# A nanobody against a MoaD/ThiS family protein

The target is a MoaD/ThiS family protein from Aminivibrio.

Target sequence: MQYTVRFFGVLAMNLGVTSGEAVVLELPENPVYGDVLDGIRERFAGHIPPSMWDEEAGCLHRGILAFGADGKFLARNRDLPLPGGGEVRFHLPLSGG

Starting nanobody, numbered sequentially along the chain: QVQLQESGGGLVQPGGSLRLSCAASGSITRFYFMGWYRQAPGKQRELVAAISNVDSTAYADSVKGRFTISRDNAKNTVYLQMNSLKPEDTAVYYCTALDRETEAYYWGQGTQVTVSS

Modelled complex:
């Protein structure tokens, strides 16, 4: 199935996309958060800086906040159900943007 | 333009507690989330805790069970209750907010927390 994620600020720049741009992933049916994370890694293979990824956890780096359009944060747990609002948004708050 | 002002930092012994406050110059209901990041000397700034406009919370693994983030919309303030403090918690703590309308990040100037005997 298709699923939308968005990256903002420095995360978008690191991945070579426009901040806030819809990135469409191809996922298995009935996906969980781990499927989104795997989809990101697959979609951006070779473009993800090591500092953005936590290989041990199989997640994005611990400083990156993930939340849905419903305002709910996703913890760094690959088994979480996906949030409401049909997308996940990723932010890394840094000084100067 | 929004200003964020942290307070409540200081020197505390291991096992002690501190409560940080972050007062915003306007209504905090305008933010998707507010939160706390910290930076120790020679280290990258890292997430400590965040709270969204629907009271969803996120915590770094290293602080879960010891720190609690909360907010008071009437006072336009976010709090970080820090219990069972360890020397590893020594850092400058920065308040941040993500503006819902502009999607810009705002930052406070930081408050020093030092945990030392």
């Amino acid at each position: 199935m298709q699923y939308t994620v968005r990256f903002f600020g420095v995360l978008a720049m690191n991945l070579g996309v426009t901040s806030g741009e819809a990135v469409v992933l191809e996922l298995p049916e009935n996906p969980v958060y781990g499927d989104v994370l795997d989809g990101i890694r697959e979609r951006f293979a070779g473009h993800i800086p090591p500092s953005m990824w936590d290989e041990e956890a199989g997640c994005l780096h611990r400083g990156i906040l993930a939340f849905g359009a419903d305002g709910k944060f996703l913890a760094r747990n690959r088994d979480l159900p996906l949030p409401g609002g049909g997308e996940v948004r990723f932010h890394l708050p840094l000084s100067g943007g | 333009q929004v200003q964020l002002q942290e307070s409540g930092g200081g020197l505390v012994q291991p096992g002690g507690s501190l409560r940080l406050s972050c007062a915003a110059s306007g209504s905090i209901t305008r933010f998707y989330f507010m939160g706390w990041y910290r930076q120790a000397p020679g280290k990258q700034r890292e997430l400590v805790a965040a709270i969204s406009n629907v009271d969803s919370t996120a915590y770094a693994d290293s602080v879960k069970g010891r720190f609690t983030i909360s907010r008071d919309n009437a006072k336009n303030t976010v709090y970080l209750q820090m219990n069972s403090l360890k020397p590893e918690d020594t850092a400058v703590y920065y308040c941040t907010a993500l503006d819902r309308e502009t999607e810009a990040y705002y930052w406070g100037q930081g408050t020093q927390v030092t945990v030392s005997s």

All structures and binding effects here are computed estimates that only experiment could confirm.

## CDR2 and the surface around target Phe73

Given Tyr32Leu + Ala50Tyr + Asn53Gln, the model expects diminished binding. Tyr50 keeps alanine's contacts with target Leu65 and Phe73 and adds Pro93, but Leu32 only grazes target Phe67, where tyrosine rested. Gln53 loses a faint contact with target Gly71. Binder Leu98 and Tyr105 also lose packing, so the larger ring at 50 may unsettle the fit.

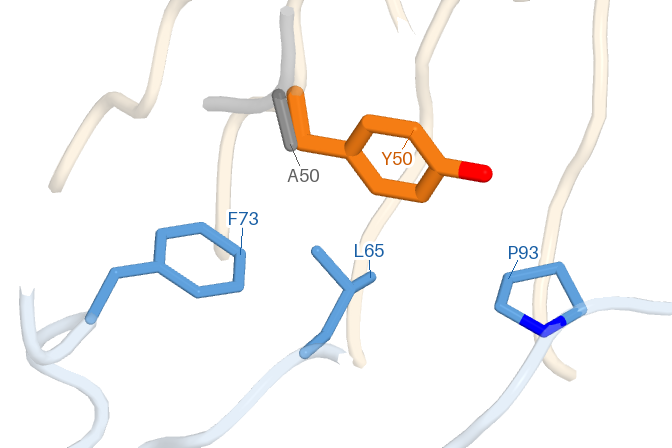
Ala50Tyr beside target Leu65, Phe73 and Pro93, with the old side chain gray, the new one orange and target residues blue. The close-ups each come from a single predicted structure, whose polar contacts are dashed; only those that persist from model to model count as bonds in the text.

Predicted affinity for Ala58Ile is essentially unaltered. Isoleucine retains target Phe73 and reaches Ala75, while binder Ala50 leaves target Leu65. This nonpolar patch seems to accept the extra bulk without rewarding it.

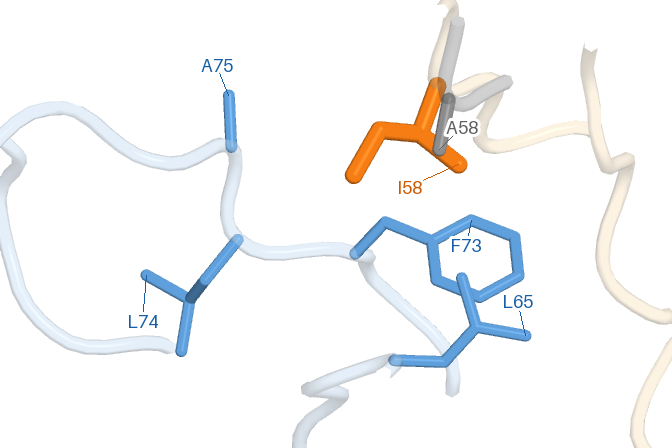
Ala58Ile with target Leu65, Phe73, Leu74 and Ala75.

The Ser52Thr + Ala58Ile mutant is modelled as affinity-preserving. Threonine, also a hydroxyl side chain, keeps the hydrogen bond to the target Gly71 backbone and the Phe73 contact, and now nestles against Gly71 too. Ile58 meets only Phe73 here.

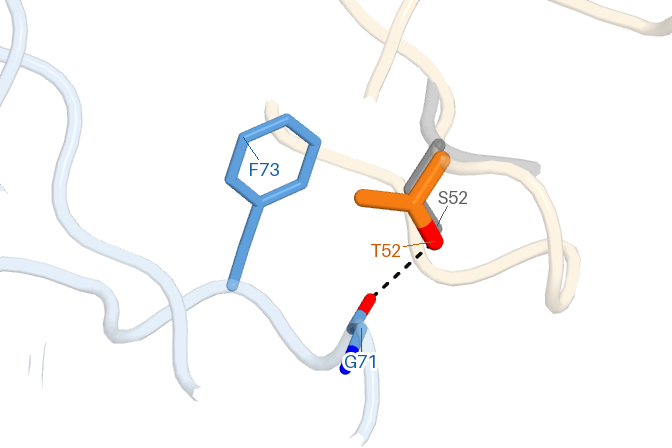
Ser52Thr with target Gly71 and Phe73.

Against the running best, Thr29Ser + Ser52Asn + Ala104Val is predicted to bind far more weakly. Asn52 keeps serine's partners, and binder positions 29 and 104 have no steady contact before or after. The losses lie elsewhere, at target Leu65, Phe67 and Lys72, and the local contacts do not explain them.

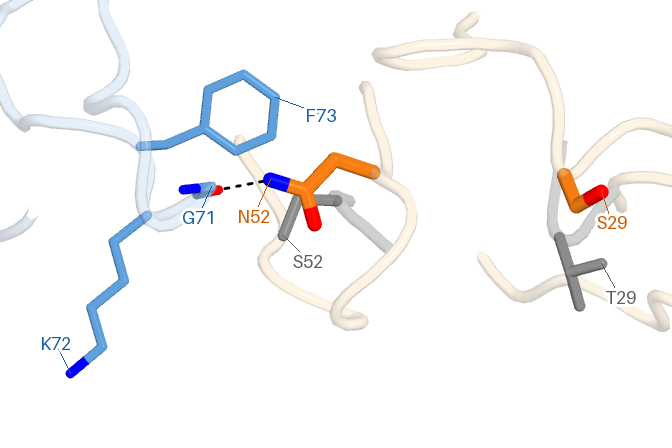
Ser52Asn and Thr29Ser, with target Gly71, Lys72 and Phe73.

With Val54Gly + Glu103His, expected binding falls sharply, and the model cannot place the nanobody reliably. Previously, Val54 lay against target Gly71 and Glu103 against target Phe8. Glycine removes a side chain and may loosen CDR2, but without a trustworthy structure neither substitution can be blamed.

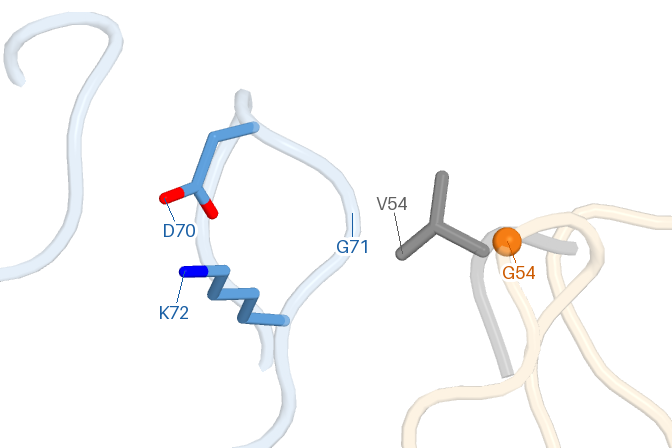
Val54Gly with target Asp70, Gly71 and Lys72.

## The CDR loops around target Phe67, Phe73 and His91

Predicted affinity for Tyr32Ser + Ala58Ile + Glu103Asp is improved, making this the running best. The shorter Ser32 and Asp103 still reach target Phe67 and Phe8, respectively. Ile58 spans target Phe73 and Ala75, and binder Phe33 gains target His91. Since Ala58Ile alone was neutral, the benefit probably involves one or both shortened side chains, perhaps by letting the loops settle better.

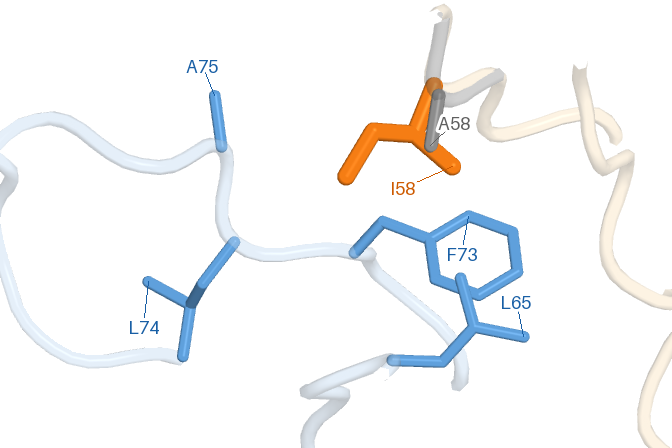
Ala58Ile with target Leu65, Phe73, Leu74 and Ala75.

The model classes Ser52Thr + Ile58Ala + Tyr105Phe as affinity-lowering. Thr52 again adds packing at target Gly71, while Ala58 gives up Ala75. Phe105 stays against target His91 and Pro93 and gains Leu92, but without a hydroxyl it cannot hydrogen-bond to His91. Binder Phe33 also loses His91 and Pro93.

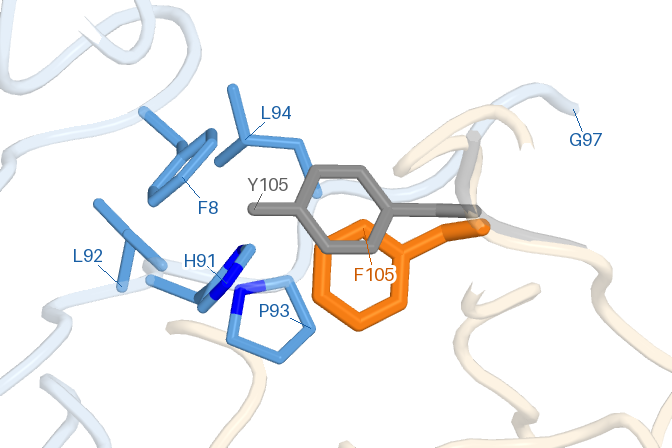
Tyr105Phe with target Phe8, His91, Leu92, Pro93 and Leu94.

Ile58Ser + Asp103Glu + Tyr105Phe is predicted to bind more weakly than the running best. Glu103 keeps target Phe8, Ser58 loses Ala75, and Phe105 again trades the His91 hydrogen bond for Leu92 contact. Like the previous mutant, this one both shrinks position 58 and removes the hydroxyl at 105, so either could be responsible.

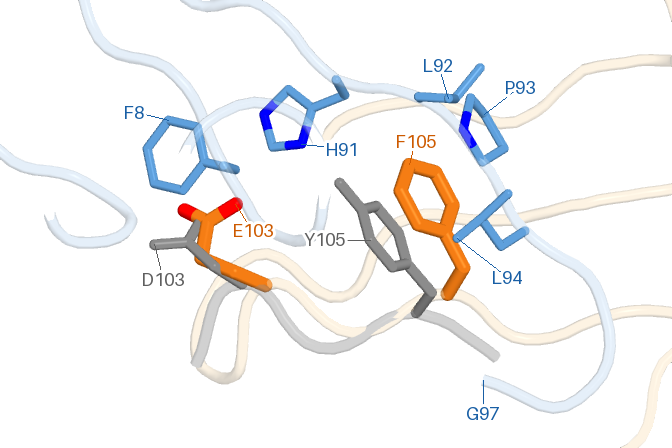
Tyr105Phe and Asp103Glu with target Phe8, His91, Leu92 and Pro93.

Given Ser56Trp, the model expects diminished binding. Tryptophan preserves the target Lys72 contact and the hydrogen bond to the Phe73 backbone, and adds packing against Phe73. Meanwhile, target Phe67 exchanges binder Leu98 for Ser52 as a neighbor. I infer that the bulky ring shifts the fit at a cost its extra contact cannot repay.

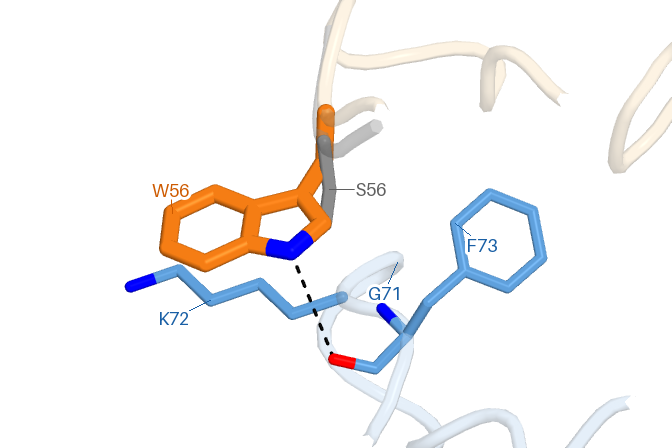
Ser56Trp with target Gly71, Lys72 and Phe73.

Predicted affinity for Ser32Ile + Phe33Val + Thr57Leu is compromised. Ile32 still meets target Phe67, and position 57 still only brushes Phe73. Position 33 is the likeliest cause: phenylalanine bridged target Leu65, Phe67, Phe73, His91 and Pro93, whereas the shorter valine retains just Phe67 and Phe73.

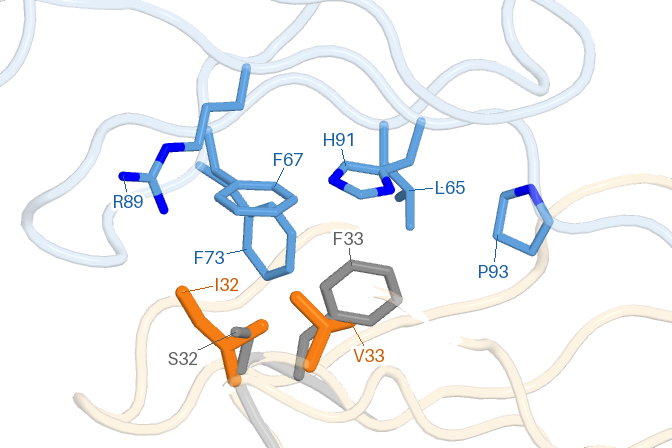
Phe33Val and Ser32Ile with target Leu65, Phe67, Phe73, His91 and Pro93.

## The rim of the interface

Asp103Tyr is modelled as affinity-preserving. Tyrosine lies against target Phe8, as aspartate did. Pairing aromatic rings brings no evident advantage here, and the negative charge appears dispensable.

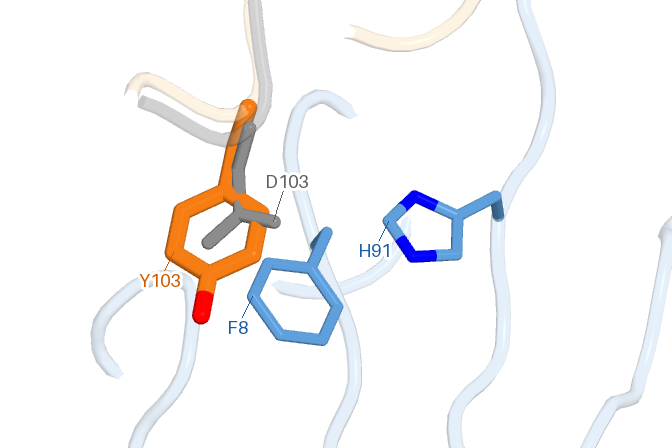
Asp103Tyr with target Phe8 and His91.

Thr29Ser and the running best are predicted to bind about equally. Neither side chain steadily touches the target. Binder Trp107 loses its hydrogen bond to the target Leu94 backbone, without apparent cost.

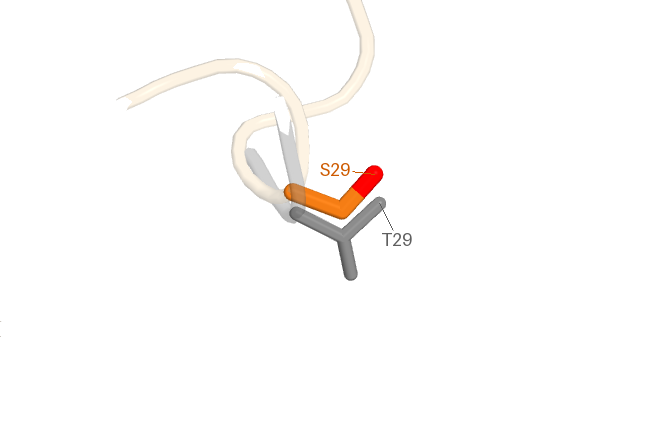
Thr29Ser, with no target residue near enough to be drawn.

With Thr29Ser + Ser52Thr, expected binding is again unaltered. Position 29 stays clear of the target, and Thr52 keeps serine's interactions while adding packing at target Gly71. Both substitutions look tolerated, which points toward Asn52, Val104 or their combination in the earlier mutant that contained them.

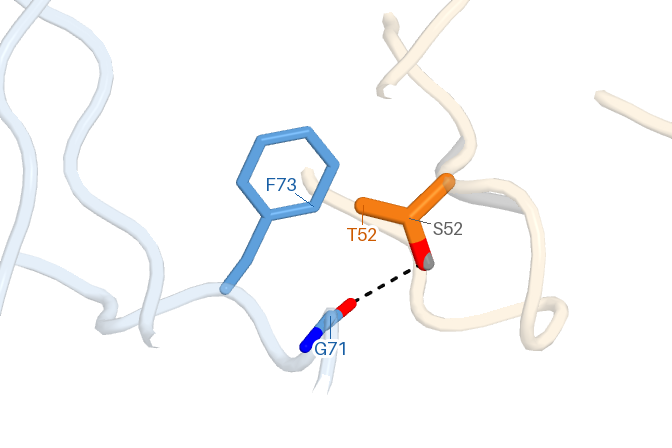
Ser52Thr with target Gly71 and Phe73.

## Target His91 and its surroundings

Predicted affinity for Leu98Asn is improved, and it becomes the running best. Leucine pressed against target Phe67 and His91, whereas asparagine merely skims His91. Binder Thr96 gains target Pro93, and binder Phe33 loses target Phe73. The contacts do not readily explain the gain, though a polar side chain may suit the neighborhood of the histidine better.

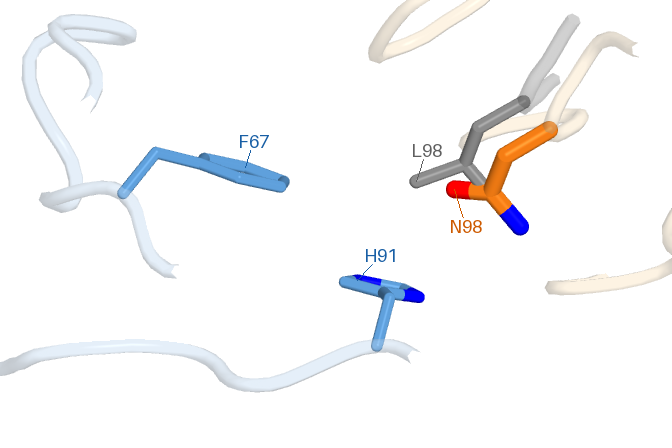
Leu98Asn with target Phe67 and His91.

The model classes Phe33Leu + Ile58Tyr as strongly affinity-lowering. Leu33 holds target Leu65, Phe67 and His91 but loses Pro93, as does binder Thr96. Tyr58 adds target Leu65 to its Phe73 contact, and binder Asp103 gains a hydrogen bond to target Ser19. Losing the ring at 33 again looks costly, although bulk at 58 could contribute.

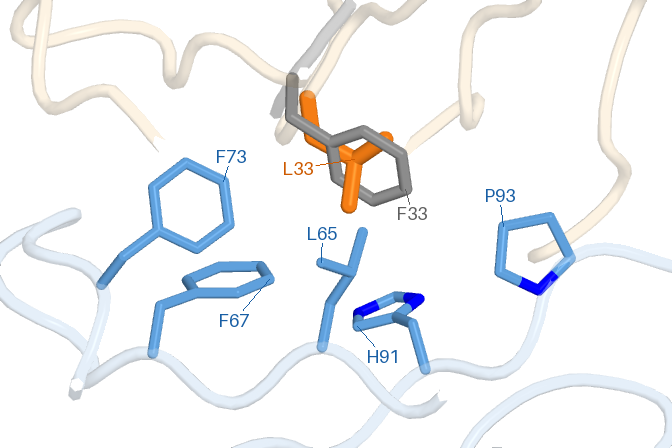
Phe33Leu with target Leu65, Phe67, Phe73, His91 and Pro93.

Against the running best, Thr57Phe + Asp103Tyr + Tyr105Ser is predicted to bind far more weakly. Position 57 remains marginal at target Phe73. Tyr103 keeps target Phe8 and gains hydrogen bonds to Arg89 and, through backbone, His91. Ser105, however, loses tyrosine's His91 hydrogen bond and hardly reaches His91 or Pro93. Asp103Tyr was neutral earlier, so the missing ring at 105 is the leading suspect.

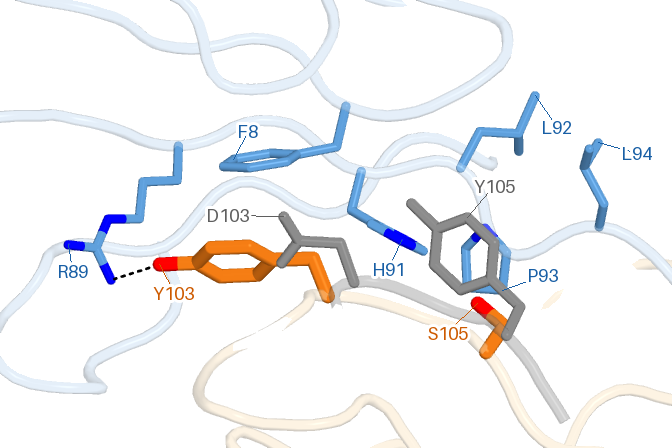
Tyr105Ser and Asp103Tyr with target Phe8, Arg89, His91 and Pro93.

Given Asn98His + Ala104Val, the model expects improved binding, and both carry into the running best. His98 sits against target His91, which asparagine only skimmed, plausibly supplying ring contact while remaining polar. Val104, like alanine, makes no steady contact, though an indirect effect is possible. Binder Asp103 exchanges target Phe8 for a hydrogen bond to Ser19.

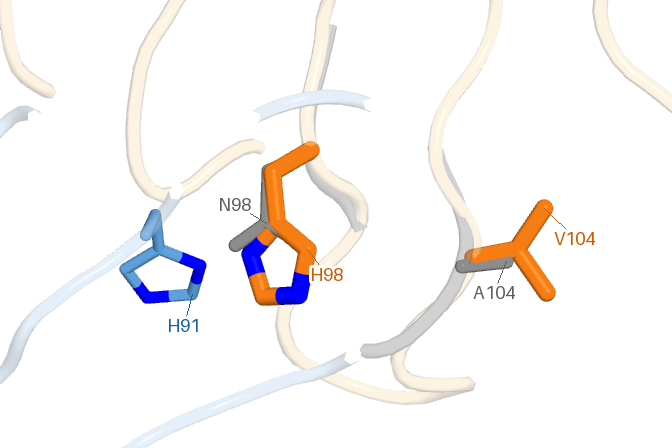
Asn98His and Ala104Val with target His91.

## CDR2 along the target's Gly71 loop

Predicted affinity for Ser56Tyr + Thr57Phe + Ile58Phe is severely compromised. Tyr56 keeps target Lys72 and adds Gly71, but loses serine's hydrogen bond to the Phe73 backbone. Phe57 remains peripheral, and Phe58 adds target Ala75 alongside Phe73. Binder Ser32 and Val54 lose their contacts, suggesting that consecutive rings crowd this loop, in keeping with the Ser56Trp result.

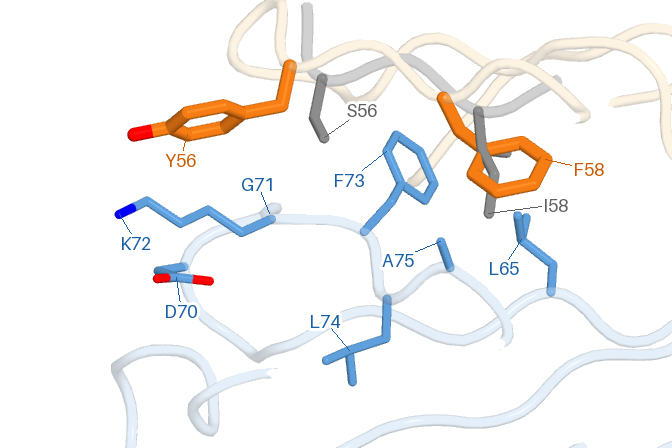
Ser56Tyr and Ile58Phe with target Gly71, Lys72, Phe73 and Ala75.

## What the target favors

The best design overall carries Tyr32Ser + Ala58Ile + Leu98His + Glu103Asp + Ala104Val. It is predicted to bind far better than the starting nanobody, with a confidently modelled interface.

Final sequence: QVQLQESGGGLVQPGGSLRLSCAASGSITRFSFMGWYRQAPGKQRELVAAISNVDSTIYADSVKGRFTISRDNAKNTVYLQMNSLKPEDTAVYYCTAHDRETDVYYWGQGTQVTVSS

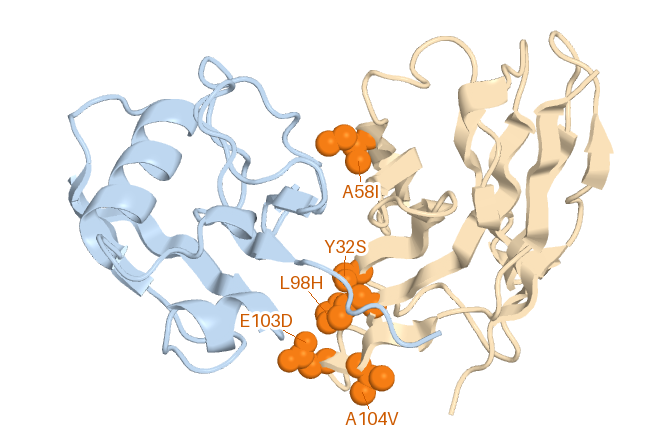
The final complex, with the target pale blue, the binder pale orange and side chains that differ from the start as orange spheres.

The predictions favor aromatic anchors in the binder: Phe33 across target Leu65, Phe67, His91 and Pro93, and Tyr105 against His91 and Pro93, its hydroxyl bonded to His91. Framework residues Tyr37, Leu47 and Trp107 extend the interface to target Gly63, Leu65 and Pro93 through Ser95, though none was varied.

Along target Gly71 to Phe73, the model prefers compact binder side chains: alanine at 50, valine at 54, and serine or threonine at 52 and serine at 56, the latter positions hydrogen-bonding to the target backbone. Isoleucine fits at 58, though it is neutral alone. Beside target His91, position 98 favors a polar residue, with histidine in the best combination. Serine suffices at 32, and 103 accepts aspartate or tyrosine.

The predictions argue against shrinking binder positions 33 or 105, removing the hydroxyl at 105, or filling CDR2 with large rings, although of these only Ser56Trp was tested alone. On this surface, a well-seated side chain appears to matter more than one that simply touches more.